Student: How does a small protein grip a site where greasy proline and leucine side chains lie among exposed backbone groups and charges of both signs?

Tutor: It has to cover the nonpolar parts while giving the polar groups partners that make up for the water they lose. Here the target is a DUF5753 domain-containing protein from Actinomycetes. Every structure and binding effect we discuss is computed, not measured.

Student: The target sequence is: MQKYSESEQTKVPLYTEWGPREKNGLRQIQESYIPLYERTRHFRKYLPGVIPGFLQTPSYATSLLTCITEFRGIPDDVESAVEARMERSRLIQQGERSFEMVIEEATLRYCVGTSEIMAEQLKHMLTMMPLPHLSLGIIPSTAPRSIWPIEGFTIYDDSLVQVELLTAEITVQAPTEVATYTKAFGRLQKLAVYGPRARALITSAIEALD

The starting minibinder, with 64 residues, is: SIEEIAEKIAKILEEKGYKVLMVKEPELPEDEKEVIKVGAYTKDGEPKIVFHVYEDELKIFIIQ

A model of the two together, with the target as the first chain:
Amino acid sequence: MQKYSESEQTKVPLYTEWGPREKNGLRQIQESYIPLYERTRHFRKYLPGVIPGFLQTPSYATSLLTCITEFRGIPDDVESAVEARMERSRLIQQGERSFEMVIEEATLRYCVGTSEIMAEQLKHMLTMMPLPHLSLGIIPSTAPRSIWPIEGFTIYDDSLVQVELLTAEITVQAPTEVATYTKAFGRLQKLAVYGPRARALITSAIEALD
Amino acid sequence: SIEEIAEKIAKILEEKGYKVLMVKEPELPEDEKEVIKVGAYTKDGEPKIVFHVYEDELKIFIIQ
């Protein structure tokens, strides 16, 4: 006879549309993640399309959020939203939490804002990489693929995953589904390069801007 | 061992008044060298200096 946990029975994915959340702009969304950040000790993030927020400069974040407010046609609170994002990012610099991040080499090449803004962003990543609470893996474009970009996601400790879709955010809490994302992240990590080889990819991307 | 060296570095940094975080890099591809990272932070959490301890070398990063 199989034992049965009530909490596993009620852990269905949550689908939360962006529209209602963003009607007053982007600042409130940035702030809404603070309670989750405060209770999370270990972050694992795969983000193939843009630089992870924890690593963003204010100028890069400004360019990115401006594109978003324009695309979505919502109030332009970009300056305020960037302030909130930078405050959340200070958590990564305090050394009390650990962050494992994997991006694609192509992510380094998607120019957000001007070439100068992008170069500043890439140089900032070089200064952050030595920090012991941060691990940044970069998957070379030539890596043989046993796993590929399907979606970006963040794993919070071992208990929750968030996935950003174009129109919604999915929150996954079922243990078997969280374990699937954890397995995927491990596979992505094994394709990535770290340390000097990762820095070489970043330096190459900077050089490609001019 | 790299653990022993990293622990000595951490102790020196603590004696200098820093908050110290010591982390072994998570699972690495087979061709990456084993490393222990030792970071020194101010009381406010600002990073100031980081050591990367390898078996055959020590890399030092001054943050500012």

How do they meet?

Tutor: The binder's strands lie against a target loop running from P130 to H133, while a binder loop reaches target K190, Y194 and R197. All mutations are in the binder, and each variant is compared with the baseline, the best design so far.

Student: What is the predicted effect of L28Y with Y41W?

Tutor: Improvement. On strand 2, Y41 touches target G95, P132 and H133 and hydrogen-bonds to H133. W41 keeps that packing, adds Q94 and bonds to the backbone of Q93 instead. In the loop, residue 28 moves from target Y194 to K190, and binder E32 loses a backbone hydrogen bond. The broader indole may cover its patch better, though neither mutation is isolated. This becomes the baseline.

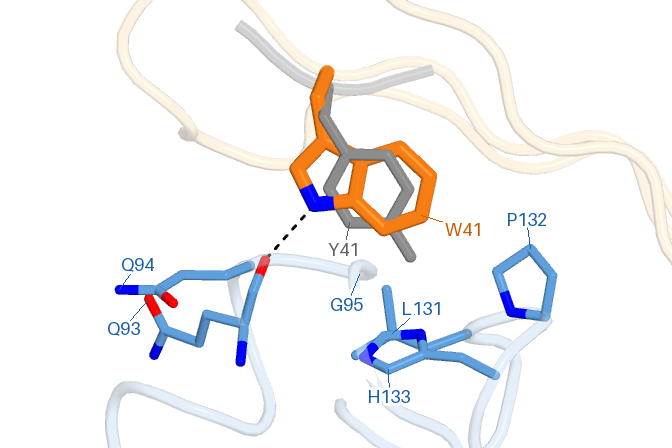
Y41W near target Q93, G95, P132 and H133, with the old side chain gray, the new one orange and target residues blue. Dashes in these pictures mark polar contacts in a single prediction; the discussion ignores those that don't recur across predictions.

Student: Is E25M with P47Q likely to strengthen binding?

Tutor: No, it is predicted to weaken it. Both are loop residues: E25 grazes target P132, and P47 rests on target Q93. The variant has no reliable placement, and these modest contacts do not explain why.

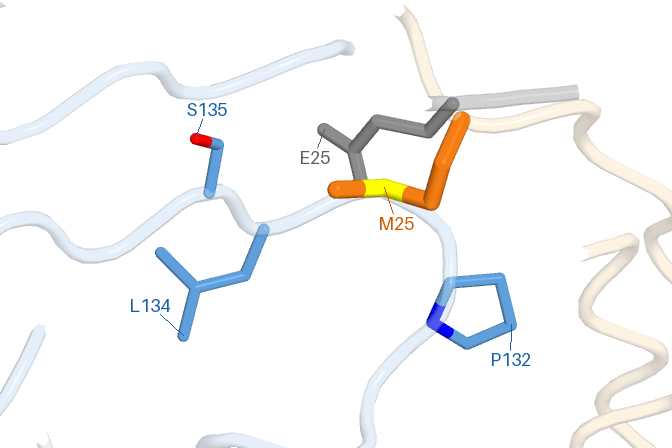
E25M beside target P132, L134 and S135.

Student: Is K37Y a stronger binder than the baseline?

Tutor: No, it is modelled as far weaker. K37, on strand 2, lies against target P132, and with tyrosine no convincing complex emerges. A rigid ring may be a poor substitute for lysine's flexible, positively tipped chain.

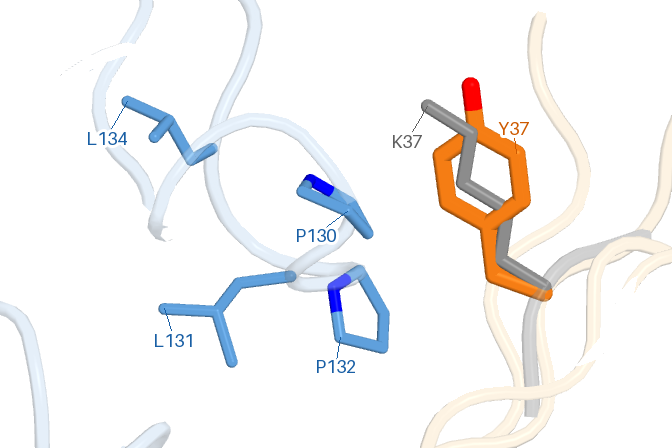
K37Y laid onto the earlier design's pose, with target P130, L131, P132 and L134.

Student: Does W41Y with V50R reduce affinity?

Tutor: Yes, predicted affinity falls, and the binder sits differently. V50, on strand 3, leaves target L131 and P132; as arginine it pairs with target E100 and lies by H42 and the like-charged R44. Y41 now meets target S98, E100 and S135. Tyrosine suits the original pose in the starting design, so I suspect the long, charged arginine cannot fit valine's nonpolar spot.

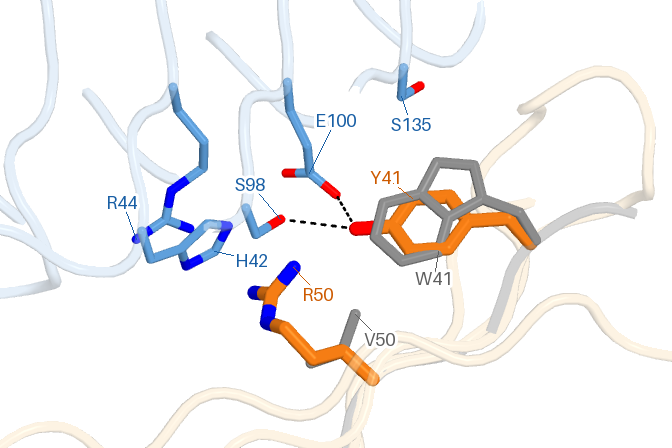
W41Y and V50R with the old binder laid onto the new pose, near target H42, R44, S98, E100 and S135.

Student: How would you sum up Y28Q with G39W?

Tutor: A large predicted decline. Y28 leans on target K190, and G39, on strand 2, only just reaches target P132. The variant finds no dependable pose. Tryptophan may crowd the target loop where glycine leaves room, but the lost tyrosine could also contribute.

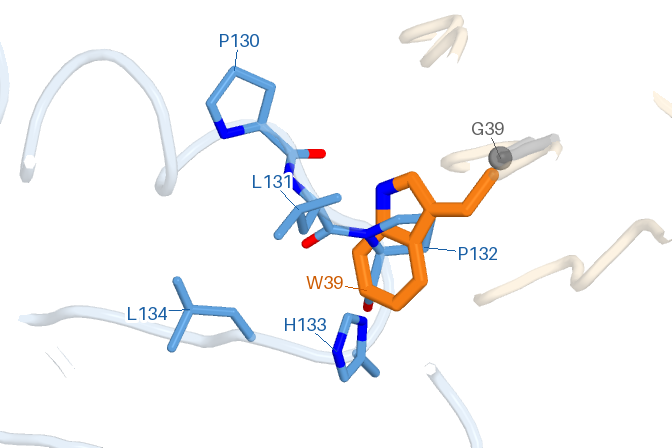
G39W laid onto the earlier design's pose, beside target P130 through L134.

Student: Should E30D with W41H strengthen binding?

Tutor: No, the prediction is weaker binding, with no trustworthy pose. Loop residue E30 has no lasting target contact, whereas W41 spans target Q93 to G95, P132 and H133. The smaller, more polar histidine is therefore the likelier cause, though it is not tested alone.

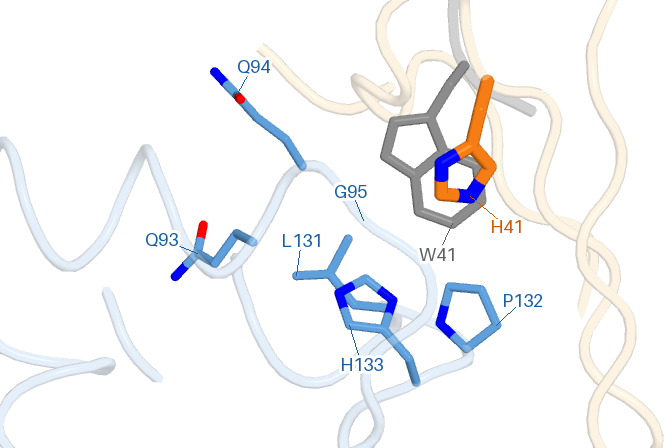
W41H beside target Q93, Q94, G95, P132 and H133.

Student: Does K37L bind more strongly than the baseline?

Tutor: No, far more weakly in the model, and its position on the target is uncertain. Leucine could in principle replace lysine's packing on target P132, so nonpolar contact alone seems insufficient.

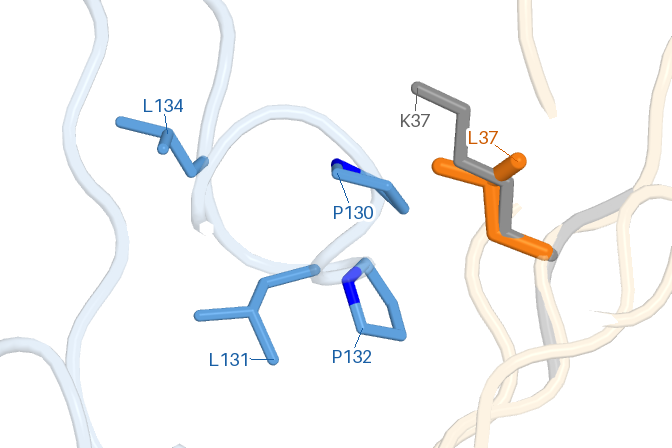
K37L laid onto the earlier design's pose, near target P132 and L134.

Student: Does K37D lower affinity?

Tutor: Yes, computed affinity drops sharply, with no settled pose. Aspartate reverses the charge and removes most of the chain that lies on target P132. Since neutral tyrosine and leucine also fare badly, lysine's reach and amino group may both matter.

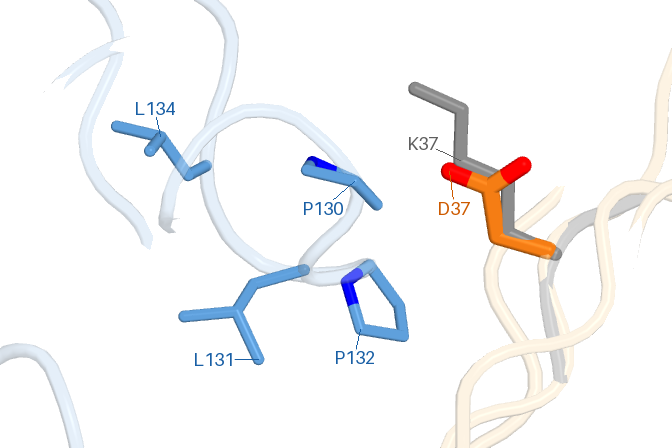
K37D laid onto the earlier design's pose, with target P130, L131, P132 and L134.

Student: What is the prediction for K33R with K59E?

Tutor: Improvement. On strand 4, K59 only brushes target P196, but E59 forms a salt bridge with target R199. Loop residue 33 goes from no stable contact to grazing P196. Binder E32 also regains its bond to the backbone of target Y194, and W41 picks up target L131. The charge pairing is the plausible cause, although the mutations come together. Both enter the baseline.

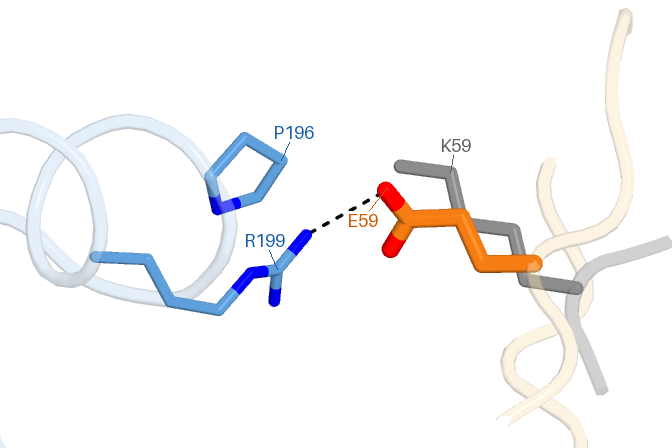
K59E beside target P196 and R199.

Student: Is K37S with F61M likely to help binding?

Tutor: No, it is expected to weaken it greatly, and no clear pose remains. In this baseline, K37 both covers target P132 and hydrogen-bonds to the backbone of L134, which serine is probably too short to reach. F61, on strand 4, sits against target P130 and R199, so losing its ring may add to the cost.

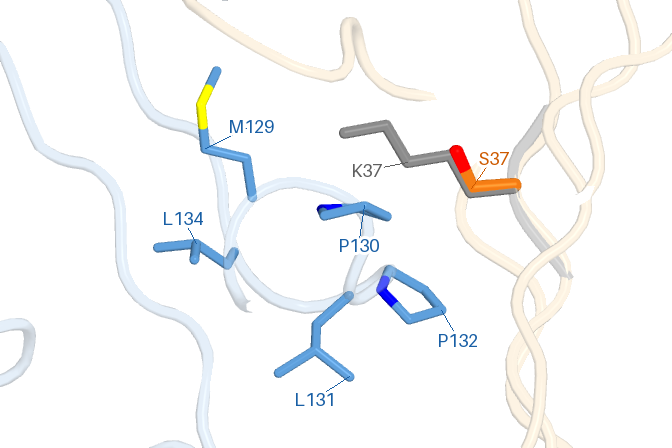
K37S laid onto the earlier design's pose, near target M129, P130, P132 and L134.

Student: Is Y28M stronger than the baseline?

Tutor: No, it is predicted to be about equivalent. Y28 now hydrogen-bonds to target E100, S135 and Q189 and lies against Q189 and Y194. Methionine keeps only the Y194 contact, while binder P26 gains target E100 and W41 loses target L131. Perhaps those hydrogen bonds add little over bonds to water. The baseline keeps tyrosine.

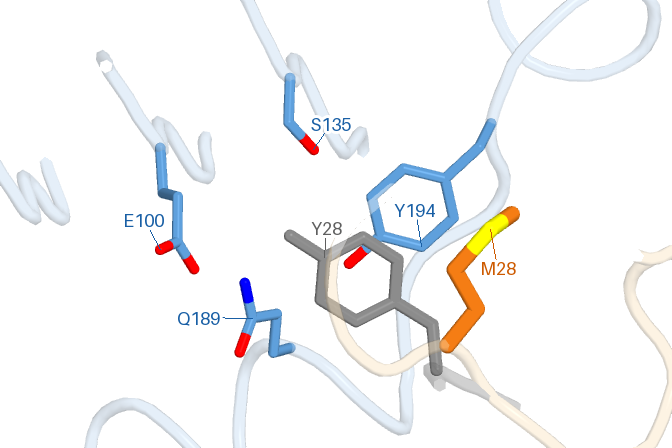
Y28M among target E100, S135, Q189 and Y194.

Student: Does E59K with F61M reduce affinity?

Tutor: Yes, modelled affinity decreases, and the pose shifts. K59 loses the salt bridge to target R199, and M61 keeps target P130 but no longer touches R199. Binder Y28 also leaves target Q189 and meets G195 and P196. Letting go of that arginine probably matters, but the two mutations' shares are unknown.

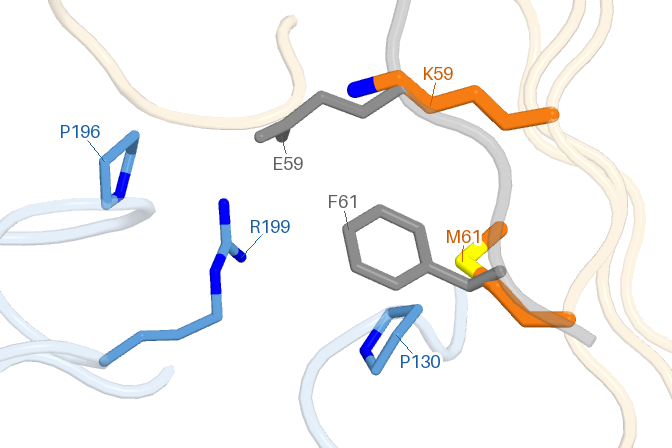
F61M and E59K near target P130, P196 and R199.

Student: In brief, what do Y28P and K37P do together?

Tutor: They bring a steep predicted decline, with no credible placement. Proline can reproduce neither Y28's reach toward target E100 and S135 nor K37's bond to target L134. It also lacks a backbone NH, so it may disrupt strand 2.

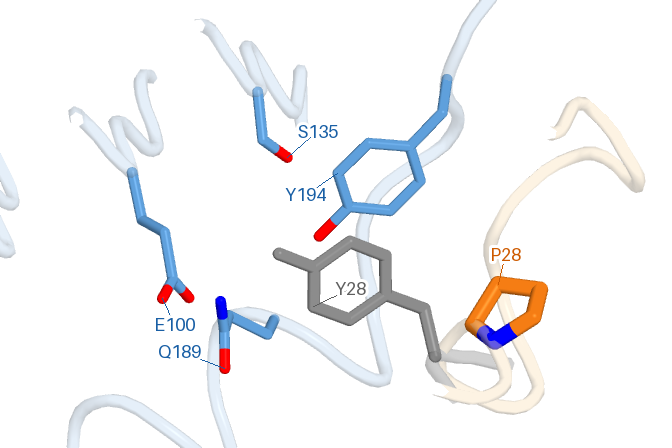
Y28P laid onto the earlier design's pose, with target E100, S135, Q189 and Y194.

Student: Is Y28T with E59D likely to tighten binding?

Tutor: No, the model suggests it loosens it. T28 gives up tyrosine's hydrogen bonds and scarcely reaches target Y194. D59 keeps the negative charge but only skims target R199, without a salt bridge. Both side chains appear too short, and either could account for the loss.

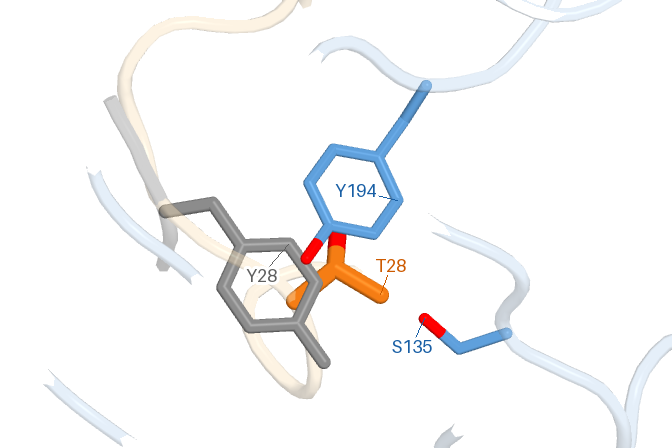
Y28T with the old binder laid onto the new pose, beside target S135 and Y194.

Student: Is P29T a stronger binder than the baseline?

Tutor: Yes, stronger by prediction. In the loop, P29 touches target K190 and Y194, while T29 keeps only K190. Binder Y28 loses its bond to target Q189, and binder D31 its salt bridge to target R197. The contacts do not explain the gain; perhaps the loop settles more easily without proline. T29 joins the baseline.

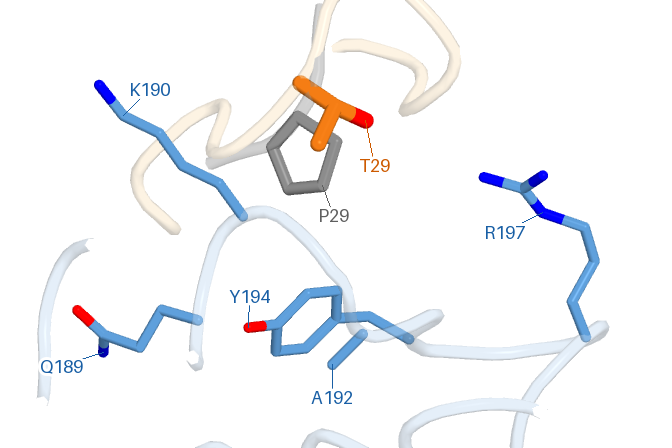
P29T near target Q189, K190, Y194 and R197.

Student: Does Y28L with R33E cost affinity?

Tutor: Yes, computed affinity goes down. L28 still lies on target Q189 and Y194 but cannot bond to E100 or S135, and E33 loses arginine's faint touch on target P196. Binder E32 and K37 also lose their bonds to the target backbone. Methionine is tolerated at 28, so leucine's shape or the charge reversal at 33 may matter more than the missing hydroxyl.

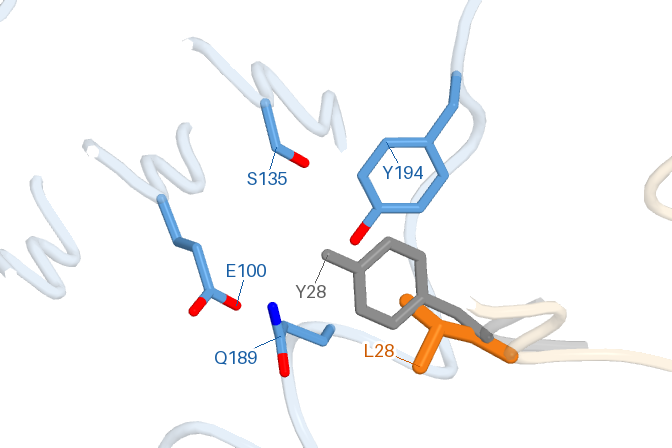
Y28L among target E100, S135, Q189 and Y194.

Student: And a verdict on E32D with R33N?

Tutor: Decline, as predicted. Loop residue E32 lies against target Y194, bonds to its backbone and forms a salt bridge with R197. Neither D32 nor N33 holds any consistent contact. Since R33 contributes little directly, the shortened acid is the likelier cause.

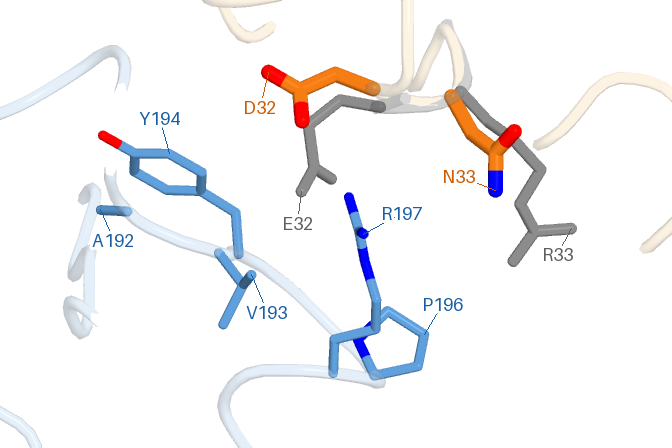
E32D and R33N near target Y194, P196 and R197.

Student: Which design comes out best overall?

Tutor: The one carrying L28Y, P29T, K33R, Y41W and K59E. It is predicted to bind far better than the start, with a confidently modelled interface.

Its sequence is: SIEEIAEKIAKILEEKGYKVLMVKEPEYTEDEREVIKVGAWTKDGEPKIVFHVYEDELEIFIIQ

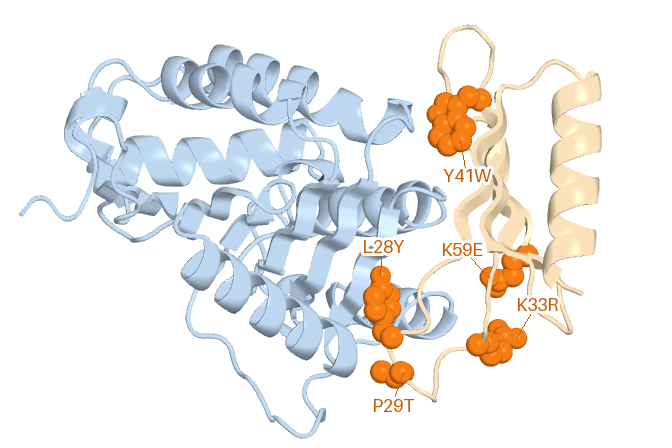
The final complex, with the target pale blue, the binder pale orange and side chains that differ from the start as orange spheres.

Student: So what does this target want from a binder?

Tutor: The predictions favor nonpolar cover for target P130 to H133, supplied by binder L21, V23, P47, V50 and F61, with a broad tryptophan at 41. W41, H52 and K37 also hydrogen-bond to the target backbone. Lysine at 37 has the firmest support, since every replacement tried comes with a large predicted loss.

At the edge, they favor glutamates at 32 and 59, long enough to reach target R197 and R199. Position 28 accepts tyrosine or methionine against target Y194, and threonine is preferred to proline at 29. On the less certain evidence of paired mutations, they argue against bulk at 39, charge at 50, a small ring at 41, a short side chain at 28, lysine at 59 and shortening either glutamate.